# Nanobody variants against an Actinomycetes phage tail protein

This site on an Actinomycetes phage tail protein mixes greasy side chains from a helix and several strands with charged aspartate and arginine residues. A binder has to cover the nonpolar surface without stripping water from polar groups that then have no partner. All structures and binding outcomes here come from computation, and none has been measured.

Target sequence: MGVFVRIRGWLECDDRQLTQVEEIVQADDADQTYSGGWTFPPRQYNFTNWVFYGAEMRARSVDWFLERLRSVARIPASDDDGDLITGLFFVSHEVDGMSEWQVRDGTVMIQAASQEYQFLDE

Starting nanobody: QLQLVESGGGLVQAGGSLRLSCTASGFSFYMGWFRQGPGKEREFVASINVFTELAYYADSVKGRFTISRDNAKNTLYLQMNSLKSEDTAVYYCAATNDYDAYDESDFAYWGKGTRVTVSS

Predicted complex (target, then binder):
């Protein structure tokens, strides 16, 4: 019996970046069904794509998820404006509490969740 | 793979303070401090969840020791106050990539240790 982690979040990207996101998050996951937590809503009238995630996973799988987010964060800007993928995930360890995983500036920045958001972990 | 290097050990008088540091060469989910006193088995001192910053302490050190971490430097600290002769030990930094670690056997990576001696 292992510890579970709840992950809830989203990414924001353009069309060219979205293709790469899909490839990364759909990579081989034969032993795990956690790729099923990704949701790709239909395109909006603008060029921004929203990619949502929601799942609970065993704690031993969290490093797998983090490496996928790091790969997503490294996706380059599609044009001269330099816009990188952004996102925010709340990662709730069943025992140890919640952290914020911020996808920005080409990396995943992780810190303890702000007290303002602790109601999500009640 | 993951290398841990402790520093900050030394000789200190009872009632004094000392701060240990541990620099990690890579990523981990939990980091902690263990110690082994003369003729004793290695025992847990403190640990921290690297992401949520929730800390755990052995009863023998609660209120006197504080574990903390500097994410930018990937460095773990142990602030030891109100030191007692019983705190004399080699202190080891440890880490794991297992996000449900609960005891010593769950820690896969270990430093070589730094000696702390508390004199009367």
């Amino acid at each position: 019996m292992g510890v579970f982690v709840r992950i809830r979040g989203w990414l924001e990207c353009d069309d060219r970046q979205l293709t790469q996101v899909e490839e990364i998050v759909q990579a081989d996951d034969a032993d795990q069904t956690y790729s099923g937590g990704w949701t790709f809503p239909p395109r909006q009238y603008n060029f921004t794509n929203w990619v949502f995630y929601g799942a609970e996973m065993r704690a031993r799988s969290v490093d797998w998820f983090l490496e996928r987010l790091r790969s997503v964060a490294r996706i380059p800007a599609s044009d001269d404006d330099g816009d990188l993928i952004t996102g925010l995930f709340f990662v709730s360890h069943e025992v140890d509490g919640m952290s914020e995983w911020q996808v920005r500036d080409g990396t995943v920045m992780i810190q303890a969740a702000s007290q303002e958001y602790q109601f999500l972990d009640e | 793979q993951l290398q841990l290097v402790e520093s900050g050990g030394g000789l200190v008088q009872a009632g004094g303070s000392l701060r240990l540091s541990c620099t990690a060469s890579g990523f981990s989910f939990y980091m902690g401090w263990f110690r082994q006193g003369p003729g004793k088995e290695r025992e847990f001192v403190a640990s921290i969840n690297v992401f949520t910053e929730l800390a755990y302490y052995a009863d023998s050190v609660k209120g006197r020791f504080t574990i903390s971490r500097d994410n930018a430097k990937n460095t773990l600290y142990l602030q030891m106050n109100s030191l007692k002769s019983e705190d004399t030990a080699v202190y080891y930094c440890a880490a794991t990539n297992d996000y449900d670690a609960y005891d010593e056997s769950d820690f896969a990576y270990w430093g070589k240790g730094t000696r702390v001696t508390v004199s009367s």

Residues are numbered sequentially along each chain, without an antibody scheme. Each step is made from, and compared with, the parent sequence, meaning the best design so far.

Step 1. Tyr99Leu is predicted to diminish binding sharply. The binder's tyrosine lies against target Val5, Ala59, Val62 and His93, and its backbone hydrogen-bonds to His93. With leucine, no reliable binding arrangement emerges, which suggests that a shorter, branched side chain cannot span this patch.

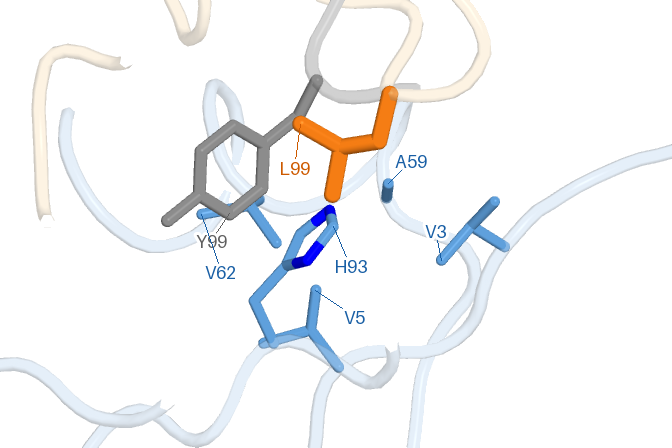
Tyr99Leu, with the old side chain in gray, the new one in orange, and target Val5, Ala59, Val62 and His93 in blue. The close-ups each come from a single predicted structure, whose polar contacts are dashed; the text goes by what most predictions agree on, which may be fewer bonds.

Step 2. Leu54Ser leaves predicted binding about the same. Both side chains touch target Asp96, so leucine's nonpolar bulk seems to add little beside this charged loop residue. The parent sequence keeps Leu54.

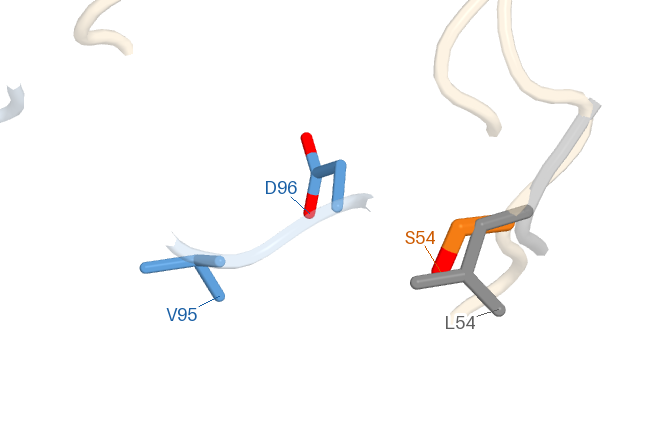
Leu54Ser beside target Val95 and Asp96.

Step 3. Thr52Ser is predicted to destabilize the complex greatly. Threonine hydrogen-bonds to the backbone of target Asp96 and fits against Asp96, Gly97 and Met98. Serine retains the hydroxyl, yet the variant cannot be placed with confidence. The missing methyl group may fill space or orient that hydroxyl.

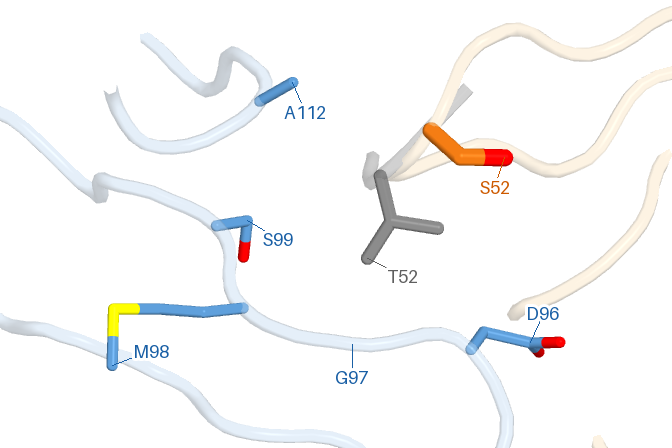
Thr52Ser with target Asp96, Gly97 and Met98.

Step 4. The Tyr99Glu variant is predicted to bind far more weakly. Its contacts are uncertain, but a carboxylate replacing the ring would face target Val5, Ala59 and Val62, where it would probably shed water without compensation.

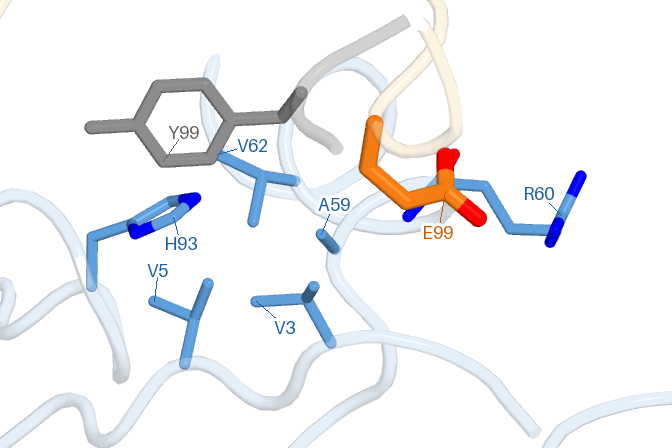
Tyr99Glu laid onto the earlier design's pose, near target Val5, Ala59, Val62 and His93.

Step 5. Tyr30Asn brings a large drop in predicted binding. The tyrosine hydrogen-bonds to target His93 and Asp96 while resting against the latter, and the variant has no dependable bound structure. Asparagine can also form hydrogen bonds, but is probably too short to reach these partners.

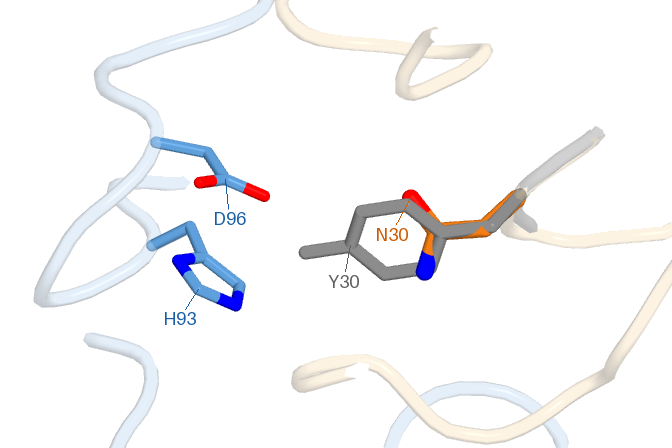
Tyr30Asn overlaid on the earlier pose, with target His93 and Asp96.

Step 6. Tyr99His is predicted to destabilize the complex severely. No convincing interface replaces the one tyrosine made with target Val5, Ala59, Val62 and His93. Aromaticity alone appears insufficient, perhaps because histidine's ring is smaller and more polar.

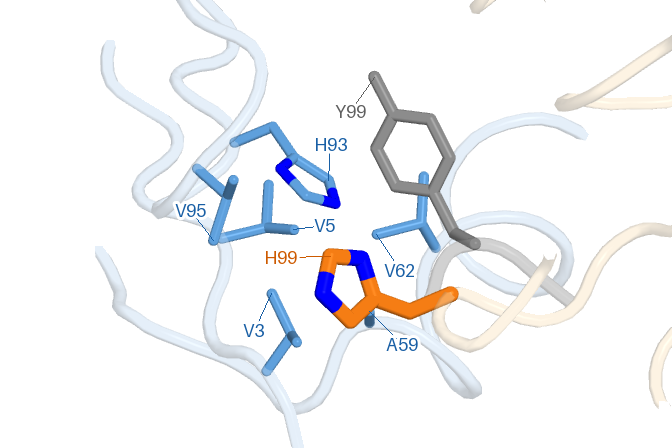
Tyr99His superimposed on the earlier pose, among target Val5, Ala59, Val62 and His93.

Step 7. Tyr56His and Tyr99Gln together are predicted to diminish binding greatly. They remove one tyrosine that hydrogen-bonds to target Asp96 and another that covers the patch around Val62, leaving the binder's position unresolved. The loss fits the other changes at position 99, so the cost of His56 is unknown.

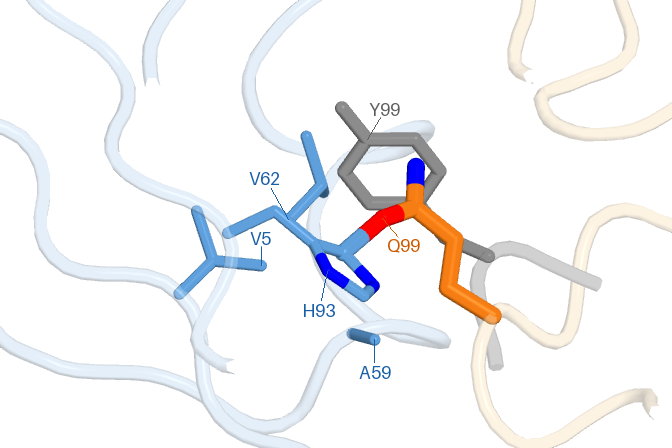
Tyr99Gln facing target Val5, Ala59, Val62 and His93.

Step 8. With Phe29Lys and Asp100Trp, the nanobody is predicted to bind much more weakly. In the parent sequence, Phe29 meets target Val62 and Asp63, while Asp100 touches Val3 and forms a salt bridge with Arg60. The new contacts are unclear, and either lysine's charge or tryptophan's bulk could be responsible.

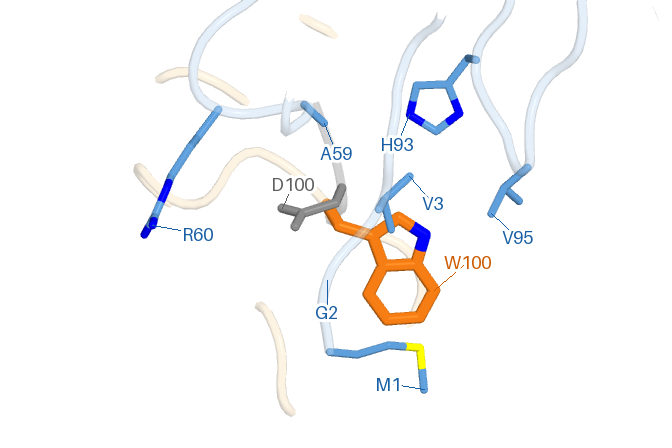
Asp100Trp near target Val3, Ala59 and Arg60.

Step 9. Phe29Arg with Leu54Arg is predicted to destabilize the complex markedly. The old side chains touch target Val62 and Asp63, and Asp96, respectively, and the variant finds no trustworthy fit. Since position 54 tolerated serine, losing the Phe29 ring is the likelier cause, though it is not tested alone.

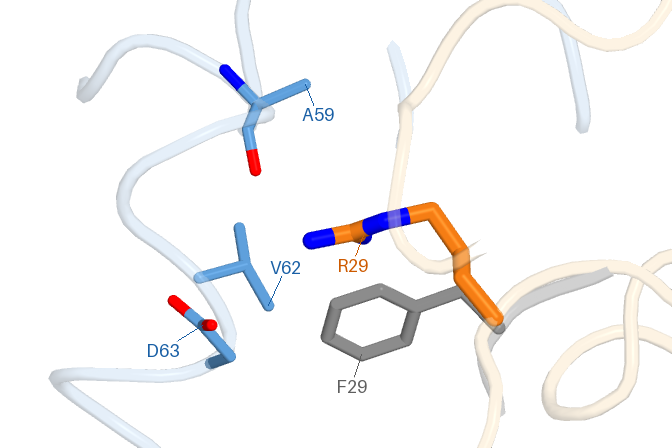
Phe29Arg laid onto the earlier pose, beside target Ala59, Val62 and Asp63.

Step 10. Asn49Tyr is predicted to diminish binding steeply. Asparagine sits against target Asp96 and hydrogen-bonds to it, whereas the tyrosine variant yields no credible complex. A large ring may crowd the binder's other contacts around that aspartate.

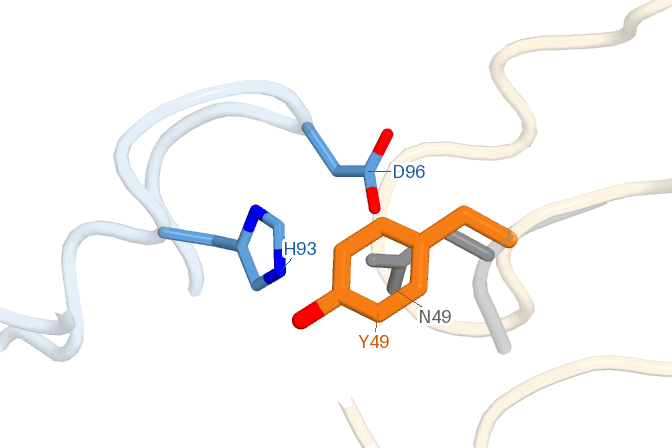
Asn49Tyr with target His93 and Asp96.

Step 11. Phe51Leu is predicted to boost binding greatly. Like phenylalanine, leucine nestles against target Trp101 and Ile110 and makes a backbone-to-backbone hydrogen bond with Ala112. The new contacts arise elsewhere: binder Phe27 reaches target Ile110, and binder Phe29 reaches target Leu66. The smaller side chain may let these rings settle closer. Leu51 enters the parent sequence.

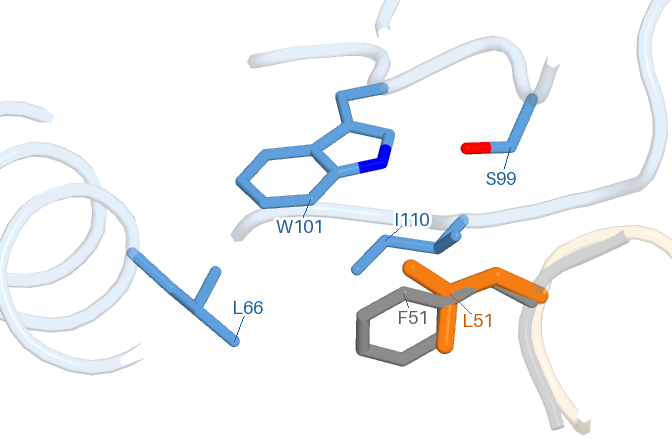
Phe51Leu among target Leu66, Ser99, Trp101 and Ile110.

Step 12. With Leu54Arg and Asp100Val, the nanobody is predicted to bind more tightly. Arg54 touches target Asp96 as leucine did, with no salt bridge evident. In the Leu51 parent sequence, Asp100 hydrogen-bonds to the backbone of target Val3 and touches Ala59, whereas valine lies against Ala59 and Arg60. Target Arg60 also gains a contact with binder Asp98 and a salt bridge with binder Asp106. The binder loses Glu53's contact with Ala112 and Tyr99's backbone hydrogen bond to His93. Better pairing around Arg60 may outweigh these losses, but neither change can be credited alone. Both are carried forward.

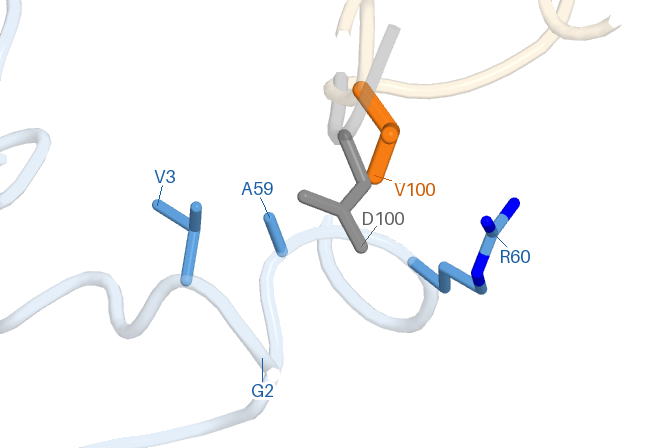
Asp100Val beside target Val3, Ala59 and Arg60.

Step 13. Tyr30Ser plus Val100Ile is predicted to destabilize the complex strongly. No reliable structure results. Serine probably cannot reach target His93 and Asp96 as tyrosine does, echoing step 5. Whether isoleucine fits in valine's place by target Ala59 and Arg60 remains open.

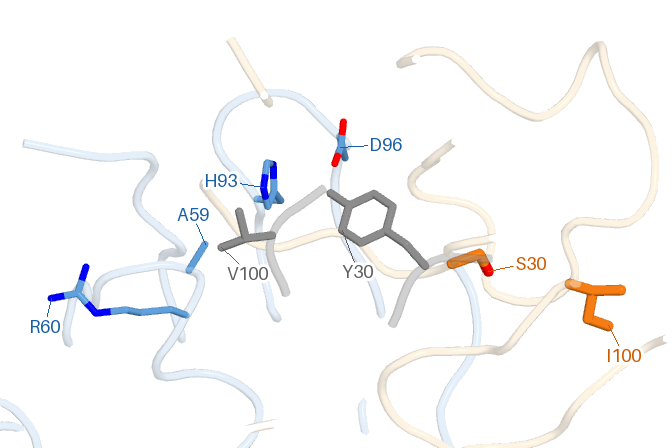
Tyr30Ser and Val100Ile with target Ala59, Arg60, His93 and Asp96.

Step 14. Leu51His is predicted to diminish binding drastically. Leucine's fit against target Trp101 and Ile110 gives way to an uncertain interface. A rigid, polar ring is plausibly a poor match for these nonpolar neighbours.

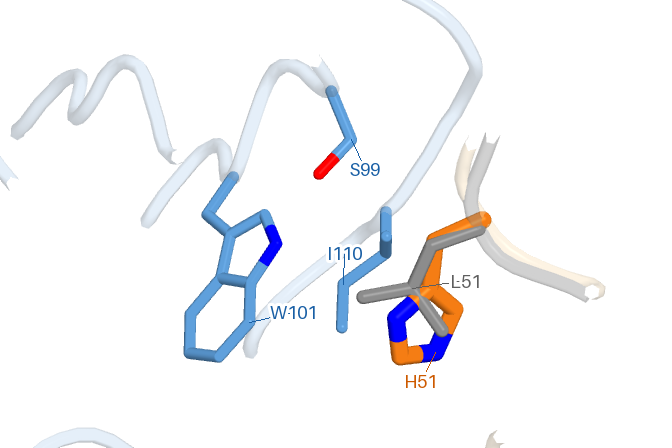
Leu51His near target Ser99, Trp101 and Ile110.

Step 15. The Leu51Asn variant is predicted to bind far more weakly, and its placement is doubtful. Asparagine roughly resembles leucine in shape, which points to the cost of burying an amide against target Trp101 and Ile110.

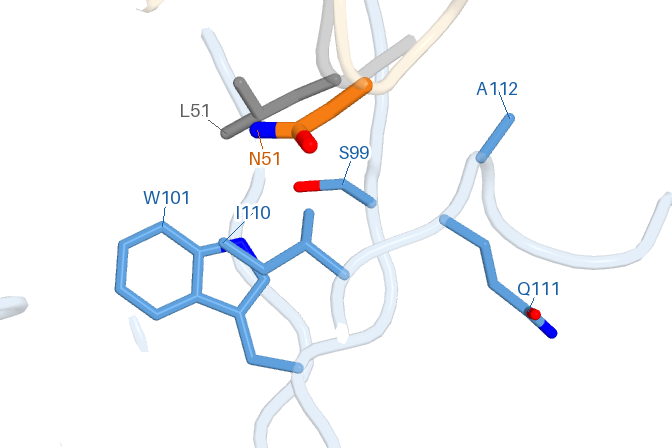
Leu51Asn overlaid on the earlier pose, with target Trp101, Ile110 and Ala112.

Step 16. Leu51Tyr with Tyr102Ile is predicted to destabilize the complex greatly. The variant's contacts cannot be assigned. Binder Tyr102 only grazes target Met1, so suspicion falls on returning a large ring to the space by target Trp101 and Ile110, although the two effects are not separated.

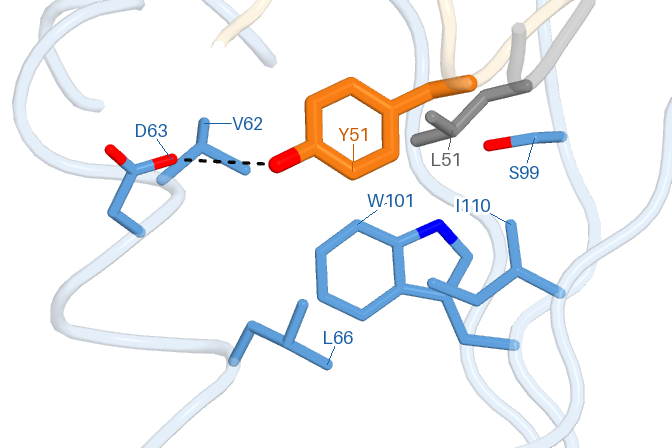
Leu51Tyr among target Leu66, Trp101 and Ile110.

Step 17. Tyr30Lys is predicted to diminish binding heavily. Lysine could in principle pair with target Asp96, but no well-defined complex appears. A flexible, charged chain seems unable to replace a rigid ring that presents a hydroxyl to His93 and Asp96.

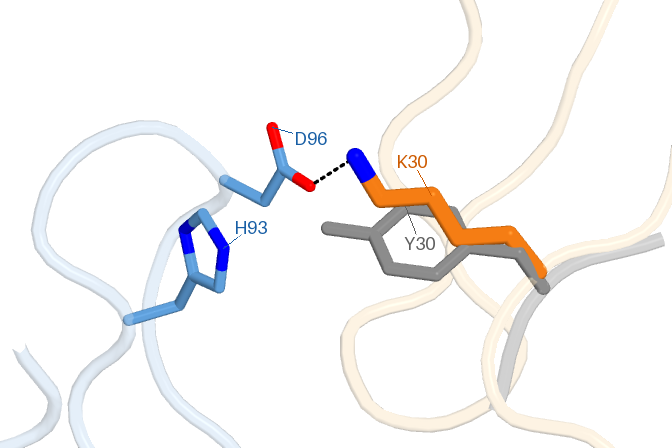
Tyr30Lys beside target His93 and Asp96.

Step 18. With Tyr30Leu and Thr52Val, the nanobody is predicted to bind much more weakly. Both changes remove hydroxyls from residues that hydrogen-bond to the target, Tyr30 to His93 and Asp96, and Thr52 to the Asp96 backbone. The bound arrangement becomes unreliable, probably because those partners go unsatisfied, but each change's share is unknown.

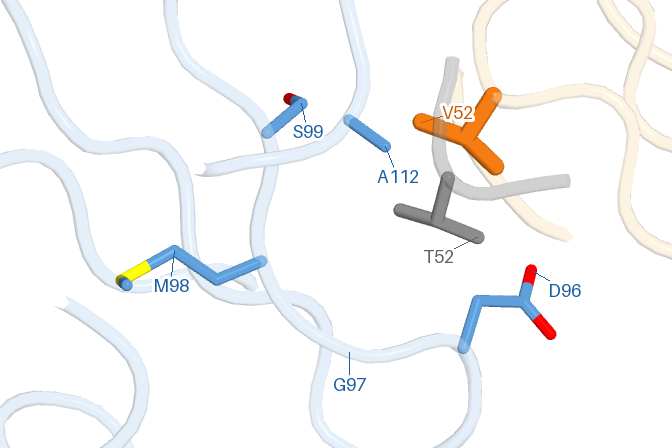
Thr52Val with target Asp96, Gly97 and Met98.

The best design overall comes from step 12 and carries Phe51Leu, Leu54Arg and Asp100Val. It is predicted to bind far more tightly than the starting nanobody, with moderate confidence in the modelled interface.

Final sequence: QLQLVESGGGLVQAGGSLRLSCTASGFSFYMGWFRQGPGKEREFVASINVLTERAYYADSVKGRFTISRDNAKNTLYLQMNSLKSEDTAVYYCAATNDYVAYDESDFAYWGKGTRVTVSS

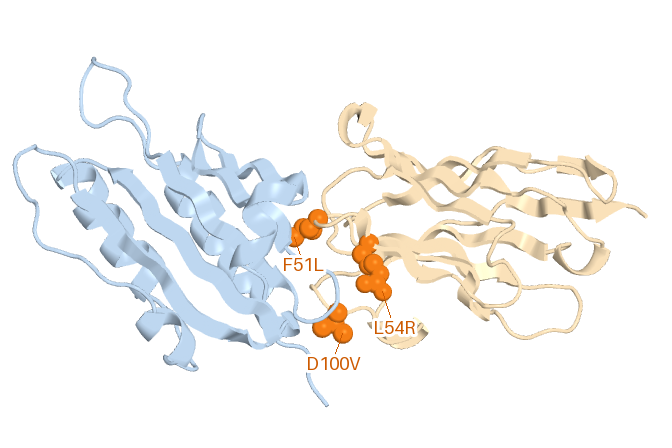
The final complex, with the target in pale blue, the binder in pale orange, and the side chains changed from the start as orange spheres.

The predictions favor a binder that surrounds target Asp96 with neutral hydrogen-bonding groups, supplied here by Tyr30, Asn49, Thr52 and Tyr56. Reach and shape appear to matter, since even serine in place of Thr52 is costly. Tyr56 is never changed alone, so its importance is less certain. Binder position 54 is more permissive, accommodating leucine, serine and, alongside Val100, arginine.

On the nonpolar surfaces, they favor binder Tyr99 across target Val5, Ala59 and Val62, and the medium-sized, aliphatic Leu51 against target Trp101 and Ile110, with binder Phe27 and Phe29 covering the helix around Leu66. At target Arg60, the best model combines nonpolar contact from binder Val100 with salt bridges from Asp98 and Asp106.

The changes the predictions argue against are polar or aromatic side chains at binder position 51, smaller or charged replacements for Tyr30 and Tyr99, a bulky ring at 49 and, on the evidence of paired changes only, positive charge at 29.